A lone arginine stands out among the many methionines of the site explored here, offering a positive charge on a largely greasy surface. The target is an Activator of Hsp90 ATPase homologue 1/2-like C-terminal domain-containing protein from Alphaproteobacteria, and its partner is a 63-residue minibinder.

Target sequence: MTDQPNWVRLQRTFDAPIEVIWNMWTDPDLFKQWYGPMGMRVPTAEMDVTVGGTRKINMVMKTPEREMSMWFIGVYKEVNAPHRLVYTESMCQPDGTLIPPQSMGMPEGSPDITEVIVVLSEADGKTQMTMVHVGVPVGTAGEGGWNQALDKLVELANSQR

Starting binder: MTEAERRADREFEREVLELIEYGKGNSDAGALAEAFLKRFKKYPTVSDEVYQELFLKFMQFFR

Co-folded model of the target and the binder:
């Protein structure tokens, strides 16, 4: 295949100031409240939001019988408050050791390191956001999971105003 | 482990891998998660370790 898939690119408008949305992405206590698809929780979010700072996120799914767990690690590439945030994301073991996607059955060509790009702008007391997740193709469960998370973000941000 | 338990592990793995293939063209994250949990209930002898491993494989598509 010679064509590249389109990466997830999602947009939301918030009835909230840009600083509120920025804090939702950069304050771990707020981030934990909205991140993840429906049914997932984020009990741990370690976020050093500076260029070169590390992020490490734990995401869990809990049923009455079991708790299932996954970890993500990454590095902040750009932190231009309150307009632009760029960070990498890779699945890892709890100790931070990377889990290559091919070792977990992902197709050849699946990137080890993905990148999240968040752009915010403000007009008329509302905030517009574009989020791109480089490495996650449109039309997949990753897009669906992001849509669920961003719906929670909209609800949370509107409650903060 | 008995042969029946080994067979259940292999069948669970096969079904999870099939669900992963289906999910590559399906963005309904809630439906995929529910389908995964149904497969787990079908195979009660699958250990926590095997279940966690296959959960991680499944969740690669939600990142």

All structures and outcomes below are computed predictions, plausible but untested by experiment. Each variant changes the binder, working from the best design so far.

Problem: What does Phe40Val, in the second helix, do to the starting design?

Solution: It is predicted to be neutral. The starting binder has no reliable placement on the target, and trading an aromatic ring for a small branched side chain does not supply one.

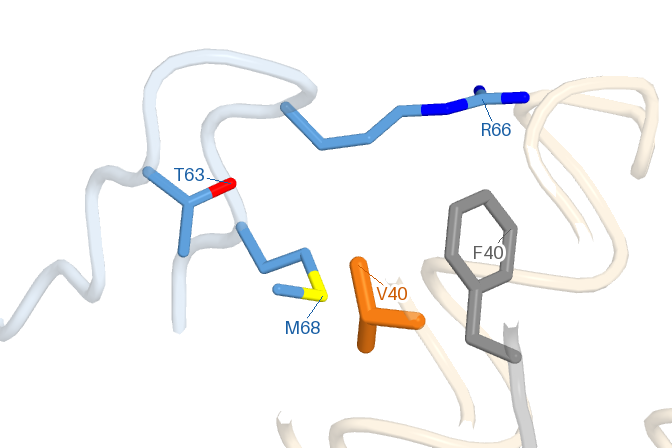
Phe40Val, with the old side chain in gray, the new one in orange, and target residues Thr63, Arg66 and Met68 in blue. In every panel, a dashed line is a polar contact in that particular model; some don't hold up in repeat predictions, and the text doesn't count them.

Problem: How does Asn26Leu fare in the loop before the second helix?

Solution: Predicted binding is about the same. The side chain goes from polar to hydrophobic, but the binder's position stays uncertain.

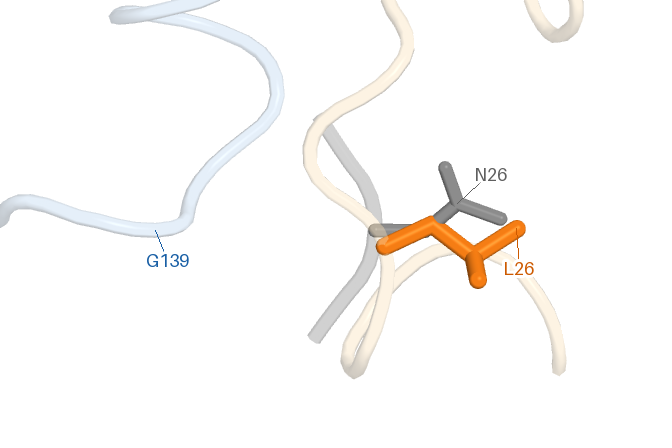
Asn26Leu, shown with the target's Gly139.

Problem: What about Ser27Lys in that loop, with Gln60Ser in the third helix?

Solution: The pair brings no predicted gain or loss. Adding a positive charge and shortening a polar side chain leaves the docking unresolved.

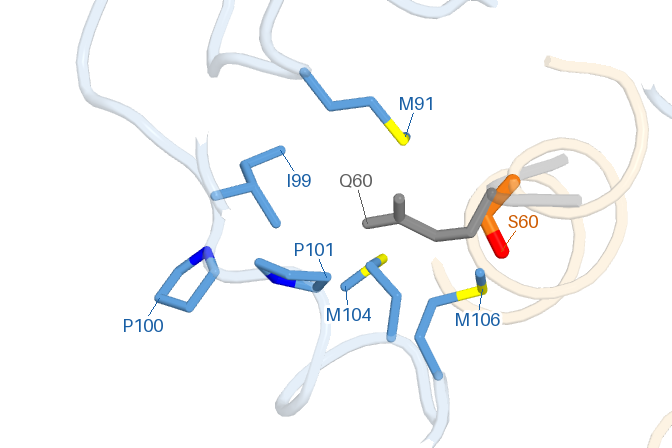
Gln60Ser, with target residues including Met91, Met104 and Met106.

Problem: Does Ser27Gln make a difference alongside Arg63Ser at the C-terminus?

Solution: This variant is also predicted to be neutral. With a longer loop side chain and one less positive charge, there are still no dependable contacts to compare.

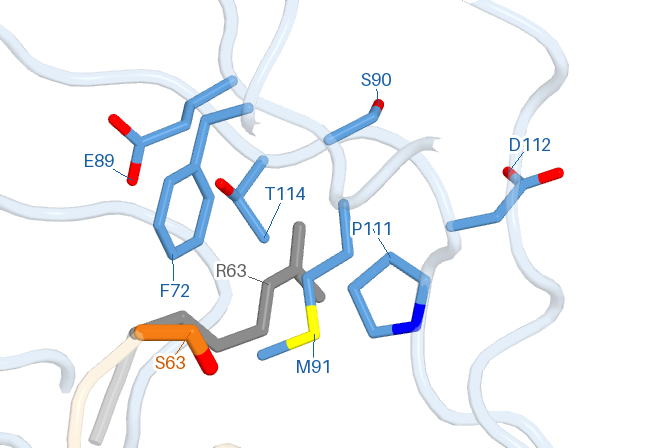
Arg63Ser, with target residues including Phe72, Glu89 and Met91.

Problem: What comes of Gly30Tyr in the second helix and Phe55Tyr in the third?

Solution: Predicted binding hardly moves. One change adds a whole phenol side chain and the other just a hydroxyl, and the binder remains unsettled.

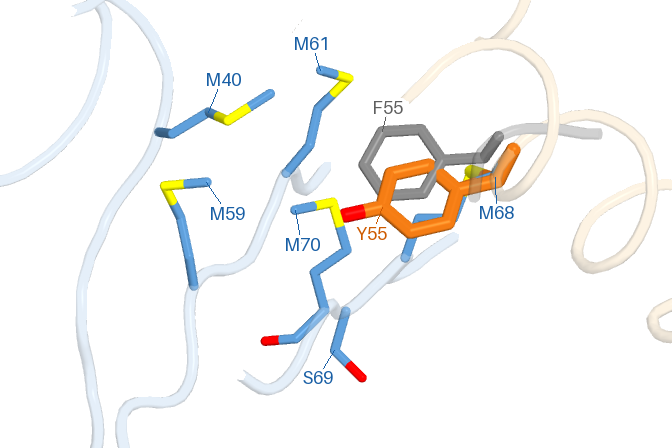
Phe55Tyr, with target residues including Met40, Met61, Met68 and Met70.

Problem: What if Phe40Val is paired with the loop change Lys24Glu?

Solution: The combination is predicted to be neutral. The charge reversal yields no clear binding arrangement, so the starting sequence remains the best design so far.

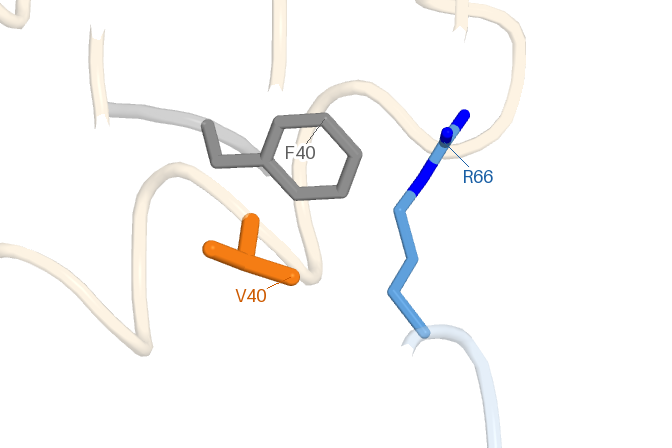
Phe40Val, shown with the target's Arg66.

Problem: How does Ala33Ile play out in the second helix?

Solution: It brings a predicted gain and is carried forward. The binder now takes a defined position, with its Ile33 resting against the target's Pro37 and Met61. Isoleucine reaches farther than alanine, and probably gives these nonpolar residues a surface to settle on.

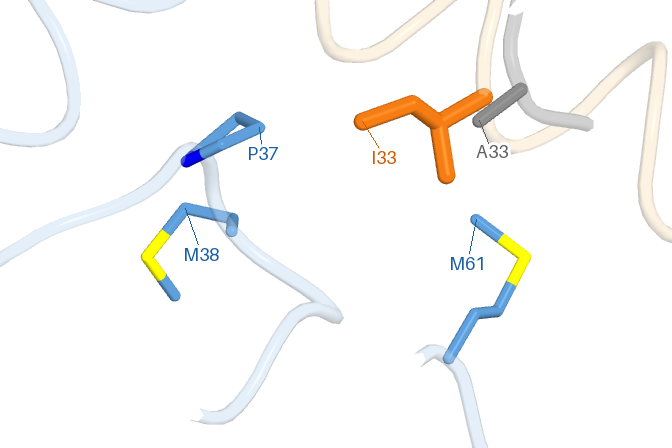
Ala33Ile, with target residues Pro37, Met38 and Met61.

Problem: What is the effect of Phe55Val in the third helix?

Solution: Predicted binding is weaker, so phenylalanine stays. Its ring nestles among the target's Met40, Met61, Met68, Ser69 and Met70, whereas the valine variant cannot be placed reliably. Flexible methionines wrap well around aromatic rings, and valine is probably too small to fill that space.

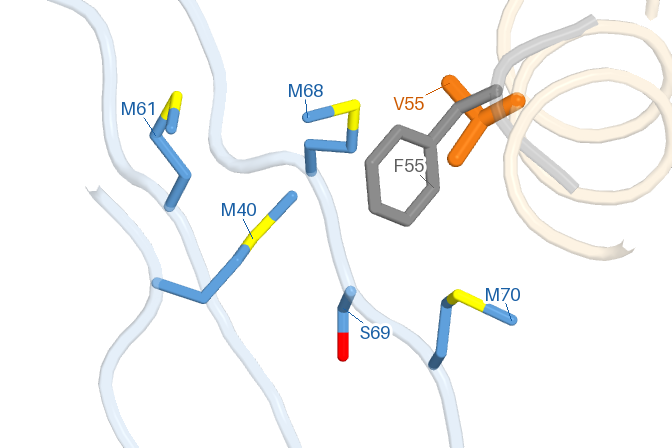
Phe55Val, with target residues Met40, Met61, Met68, Ser69 and Met70.

Problem: And Gln52Asn, one turn earlier in the same helix?

Solution: This change is predicted to be deleterious and is dropped. The binder's Gln52 hydrogen-bonds to the backbone of the target's Ser69, and with asparagine the docking becomes uncertain. Both carry an amide, but asparagine is one carbon shorter and may not reach.

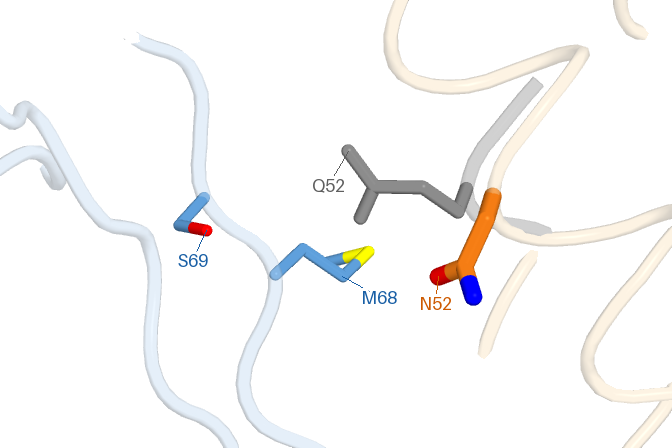
Gln52Asn, with the target's Met68 and Ser69.

Problem: What happens with Ala29Lys in the second helix?

Solution: The result is a large predicted loss, and alanine is retained. The binder's Ala29 lies against Gly144 in a target helix, while the lysine variant loses its defined position. Glycine lets a neighboring helix approach closely, which probably leaves no room for a long, charged side chain.

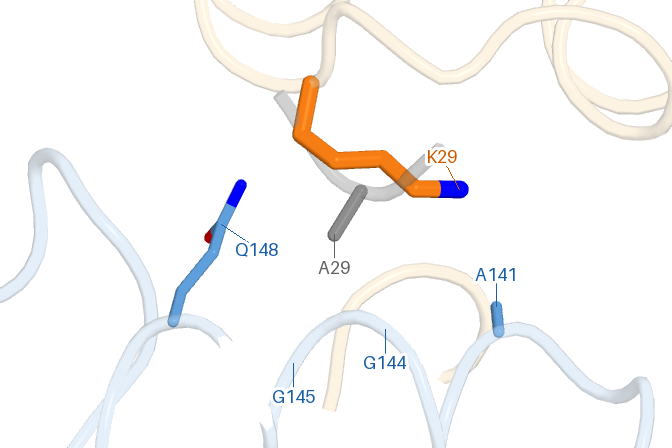
Ala29Lys, with target residues Ala141, Gly144, Gly145 and Gln148.

Problem: How do Gly25Gln and Ser47His fare in the loops flanking the second helix?

Solution: They are predicted to be tolerated, with no advantage, and are not kept. Position 25 gives up a glancing contact with the target's Gly139, and histidine grazes the target's Arg66 much as serine does. A backbone hydrogen bond between the binder's Asn26 and the target's Ala141 also disappears, at no evident net cost.

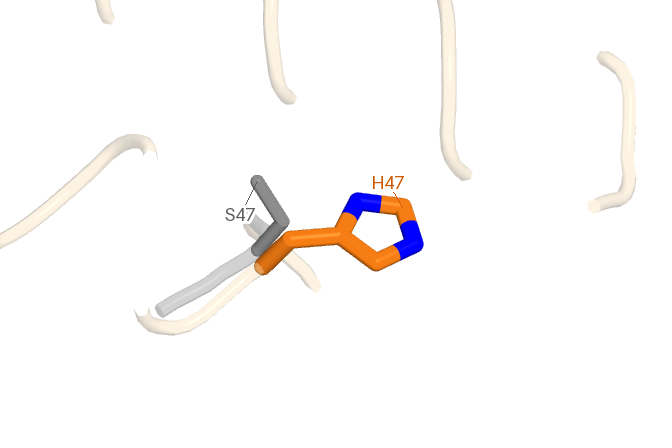
Ser47His, with no target residue close enough to be drawn.

Problem: What about Gly25Ala in the loop, with Asp48Ala in the third helix?

Solution: Predicted binding holds level, and neither change is adopted. Position 25 again loses its light touch on the target's Gly139. The binder's Asp48 forms a salt bridge with the target's Arg66, which alanine only brushes. That charge pair seems dispensable here, although the two changes are not tested separately.

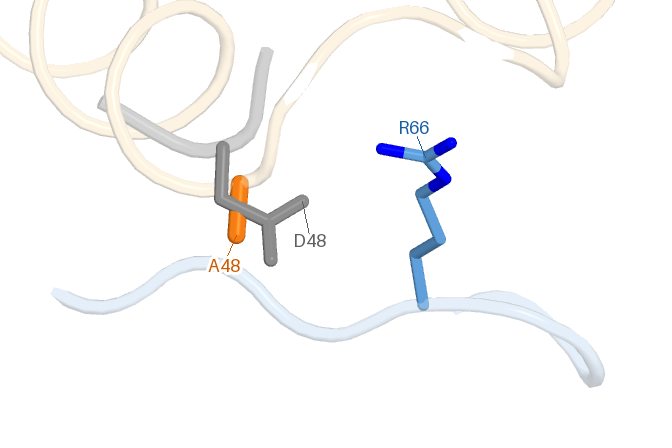
Asp48Ala, shown with the target's Arg66.

Problem: What does Phe61Leu do near the end of the third helix?

Solution: It is predicted to be strongly beneficial and joins Ala33Ile in the best design so far. Phenylalanine lies against the target's Met106 and makes a backbone hydrogen bond with its Gly142, while leucine only skims the target's Thr140, Ala141 and Gly142. Those contacts alone do not explain the gain.

Next door, however, the binder's Phe62 now meets the target's Gly142, and the binder's Arg63 forms a salt bridge with the target's Glu89. The smaller side chain may let this end of the binder seat itself better.

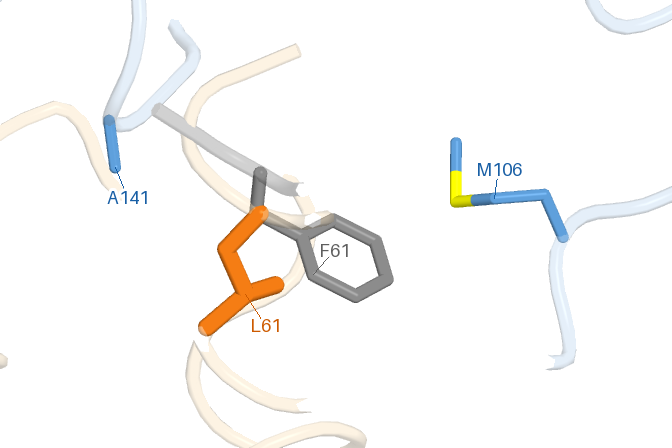
Phe61Leu, with the target's Met106 and Ala141.

Problem: How does the third helix respond to Leu56Val?

Solution: The change is predicted to be neutral, and leucine stays. Leucine presses against the target's Met70, whereas the shorter valine makes only faint contact with its Ser69, Met91, Ile99 and Met104. The binder's Ile33 also loses contact with the target's Met61. Why this looser packing costs so little is unclear.

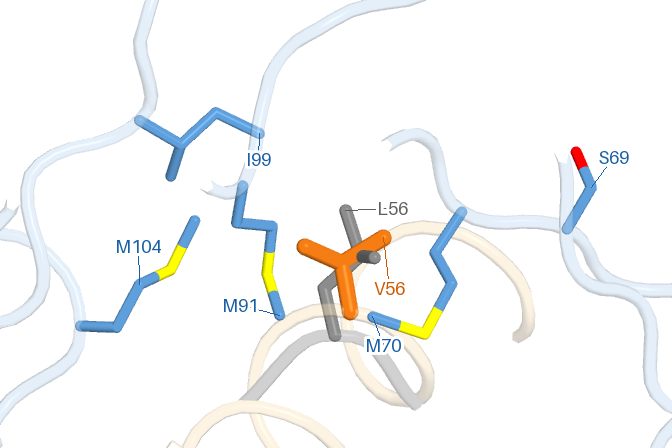
Leu56Val, with target residues Ser69, Met70, Met91, Ile99 and Met104.

Problem: What follows from Asn26Ile in the loop before the second helix?

Solution: Predicted binding is essentially unchanged, so the variant is set aside. Asparagine makes backbone-to-backbone hydrogen bonds with the target's Gly139 and Ala141, and isoleucine keeps the one to Ala141. Because these bonds use the main chain, the side chain's identity may matter little.

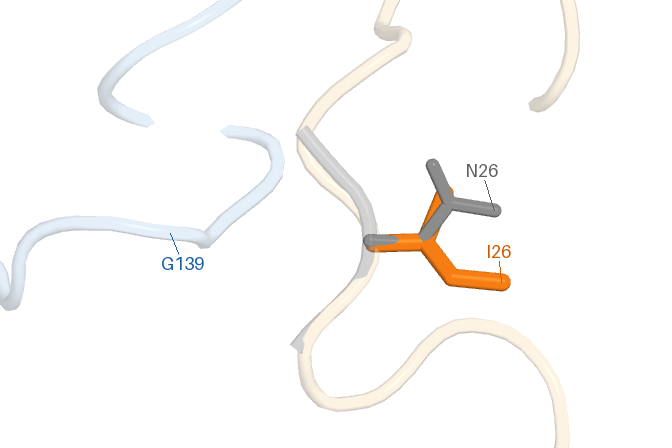
Asn26Ile, shown with the target's Gly139.

Problem: What happens when Phe40Val in the second helix accompanies Tyr51Leu in the third?

Solution: Predicted binding is stronger, and both changes are kept. At position 40, phenylalanine contacts the target's Thr63 and Arg66, while valine retains only Arg66. At position 51, tyrosine leans on that same arginine, and leucine also reaches the target's Met68.

Smaller aliphatic side chains may fit better around the methionine and the arginine's hydrocarbon stem. Neither change can take sole credit, since the earlier neutral results with Phe40Val come from a binder with no settled position.

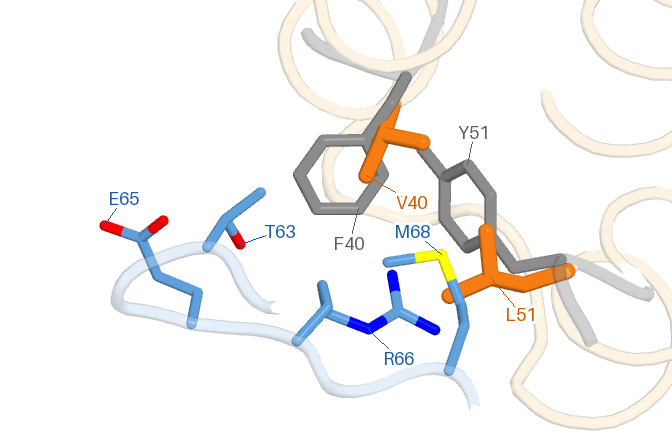
Phe40Val and Tyr51Leu, with target residues Thr63, Glu65, Arg66 and Met68.

The best design overall combines Ala33Ile, Phe40Val, Tyr51Leu and Phe61Leu. It shows a large predicted gain over the start and has a confidently modelled interface.

Final binder: MTEAERRADREFEREVLELIEYGKGNSDAGALIEAFLKRVKKYPTVSDEVLQELFLKFMQLFR

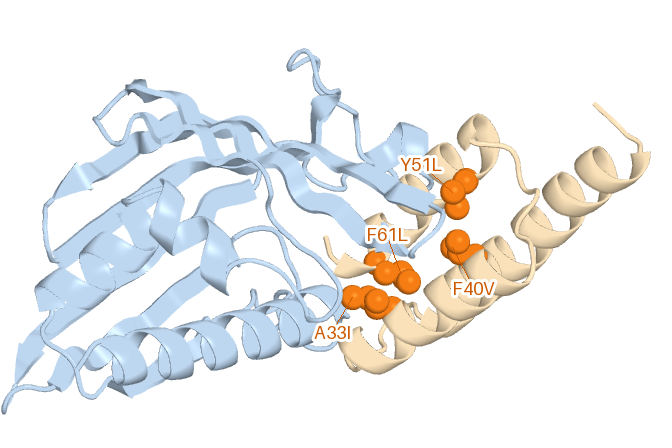
The whole final complex, with the target in pale blue, the binder in pale orange, and side chains that differ from the start as orange spheres.

For this target, the predictions favor a hydrophobic helical face fitted to its methionines. On the binder, that means an aromatic ring at position 55 and a substantial nonpolar side chain, such as isoleucine, at 33. The binder's Phe36, Leu37, Leu56 and Met59 extend this surface, with valine also tolerated at 56. More bulk is not always preferred: the predictions favor valine at 40 and leucine at 51 as a pair, and leucine over phenylalanine at 61.

Around that core, they favor a small residue at binder position 29, facing the target's Gly144, and glutamine at 52 to reach the backbone of the target's Ser69. In the best design, the binder's Phe62 rests on the target's Pro37, Ala141 and Gly142, and the binder's Arg63 pairs with the target's Glu89. The target's lone site arginine, Arg66, is met by nonpolar packing, backbone hydrogen bonds from the binder's Pro44 and Val46, and an apparently optional salt bridge from its Asp48.

Binder loop positions 25, 26 and 47 look permissive. What the predictions discourage is a long, charged side chain at 29, a shortened amide at 52, or a small side chain in place of the ring at 55.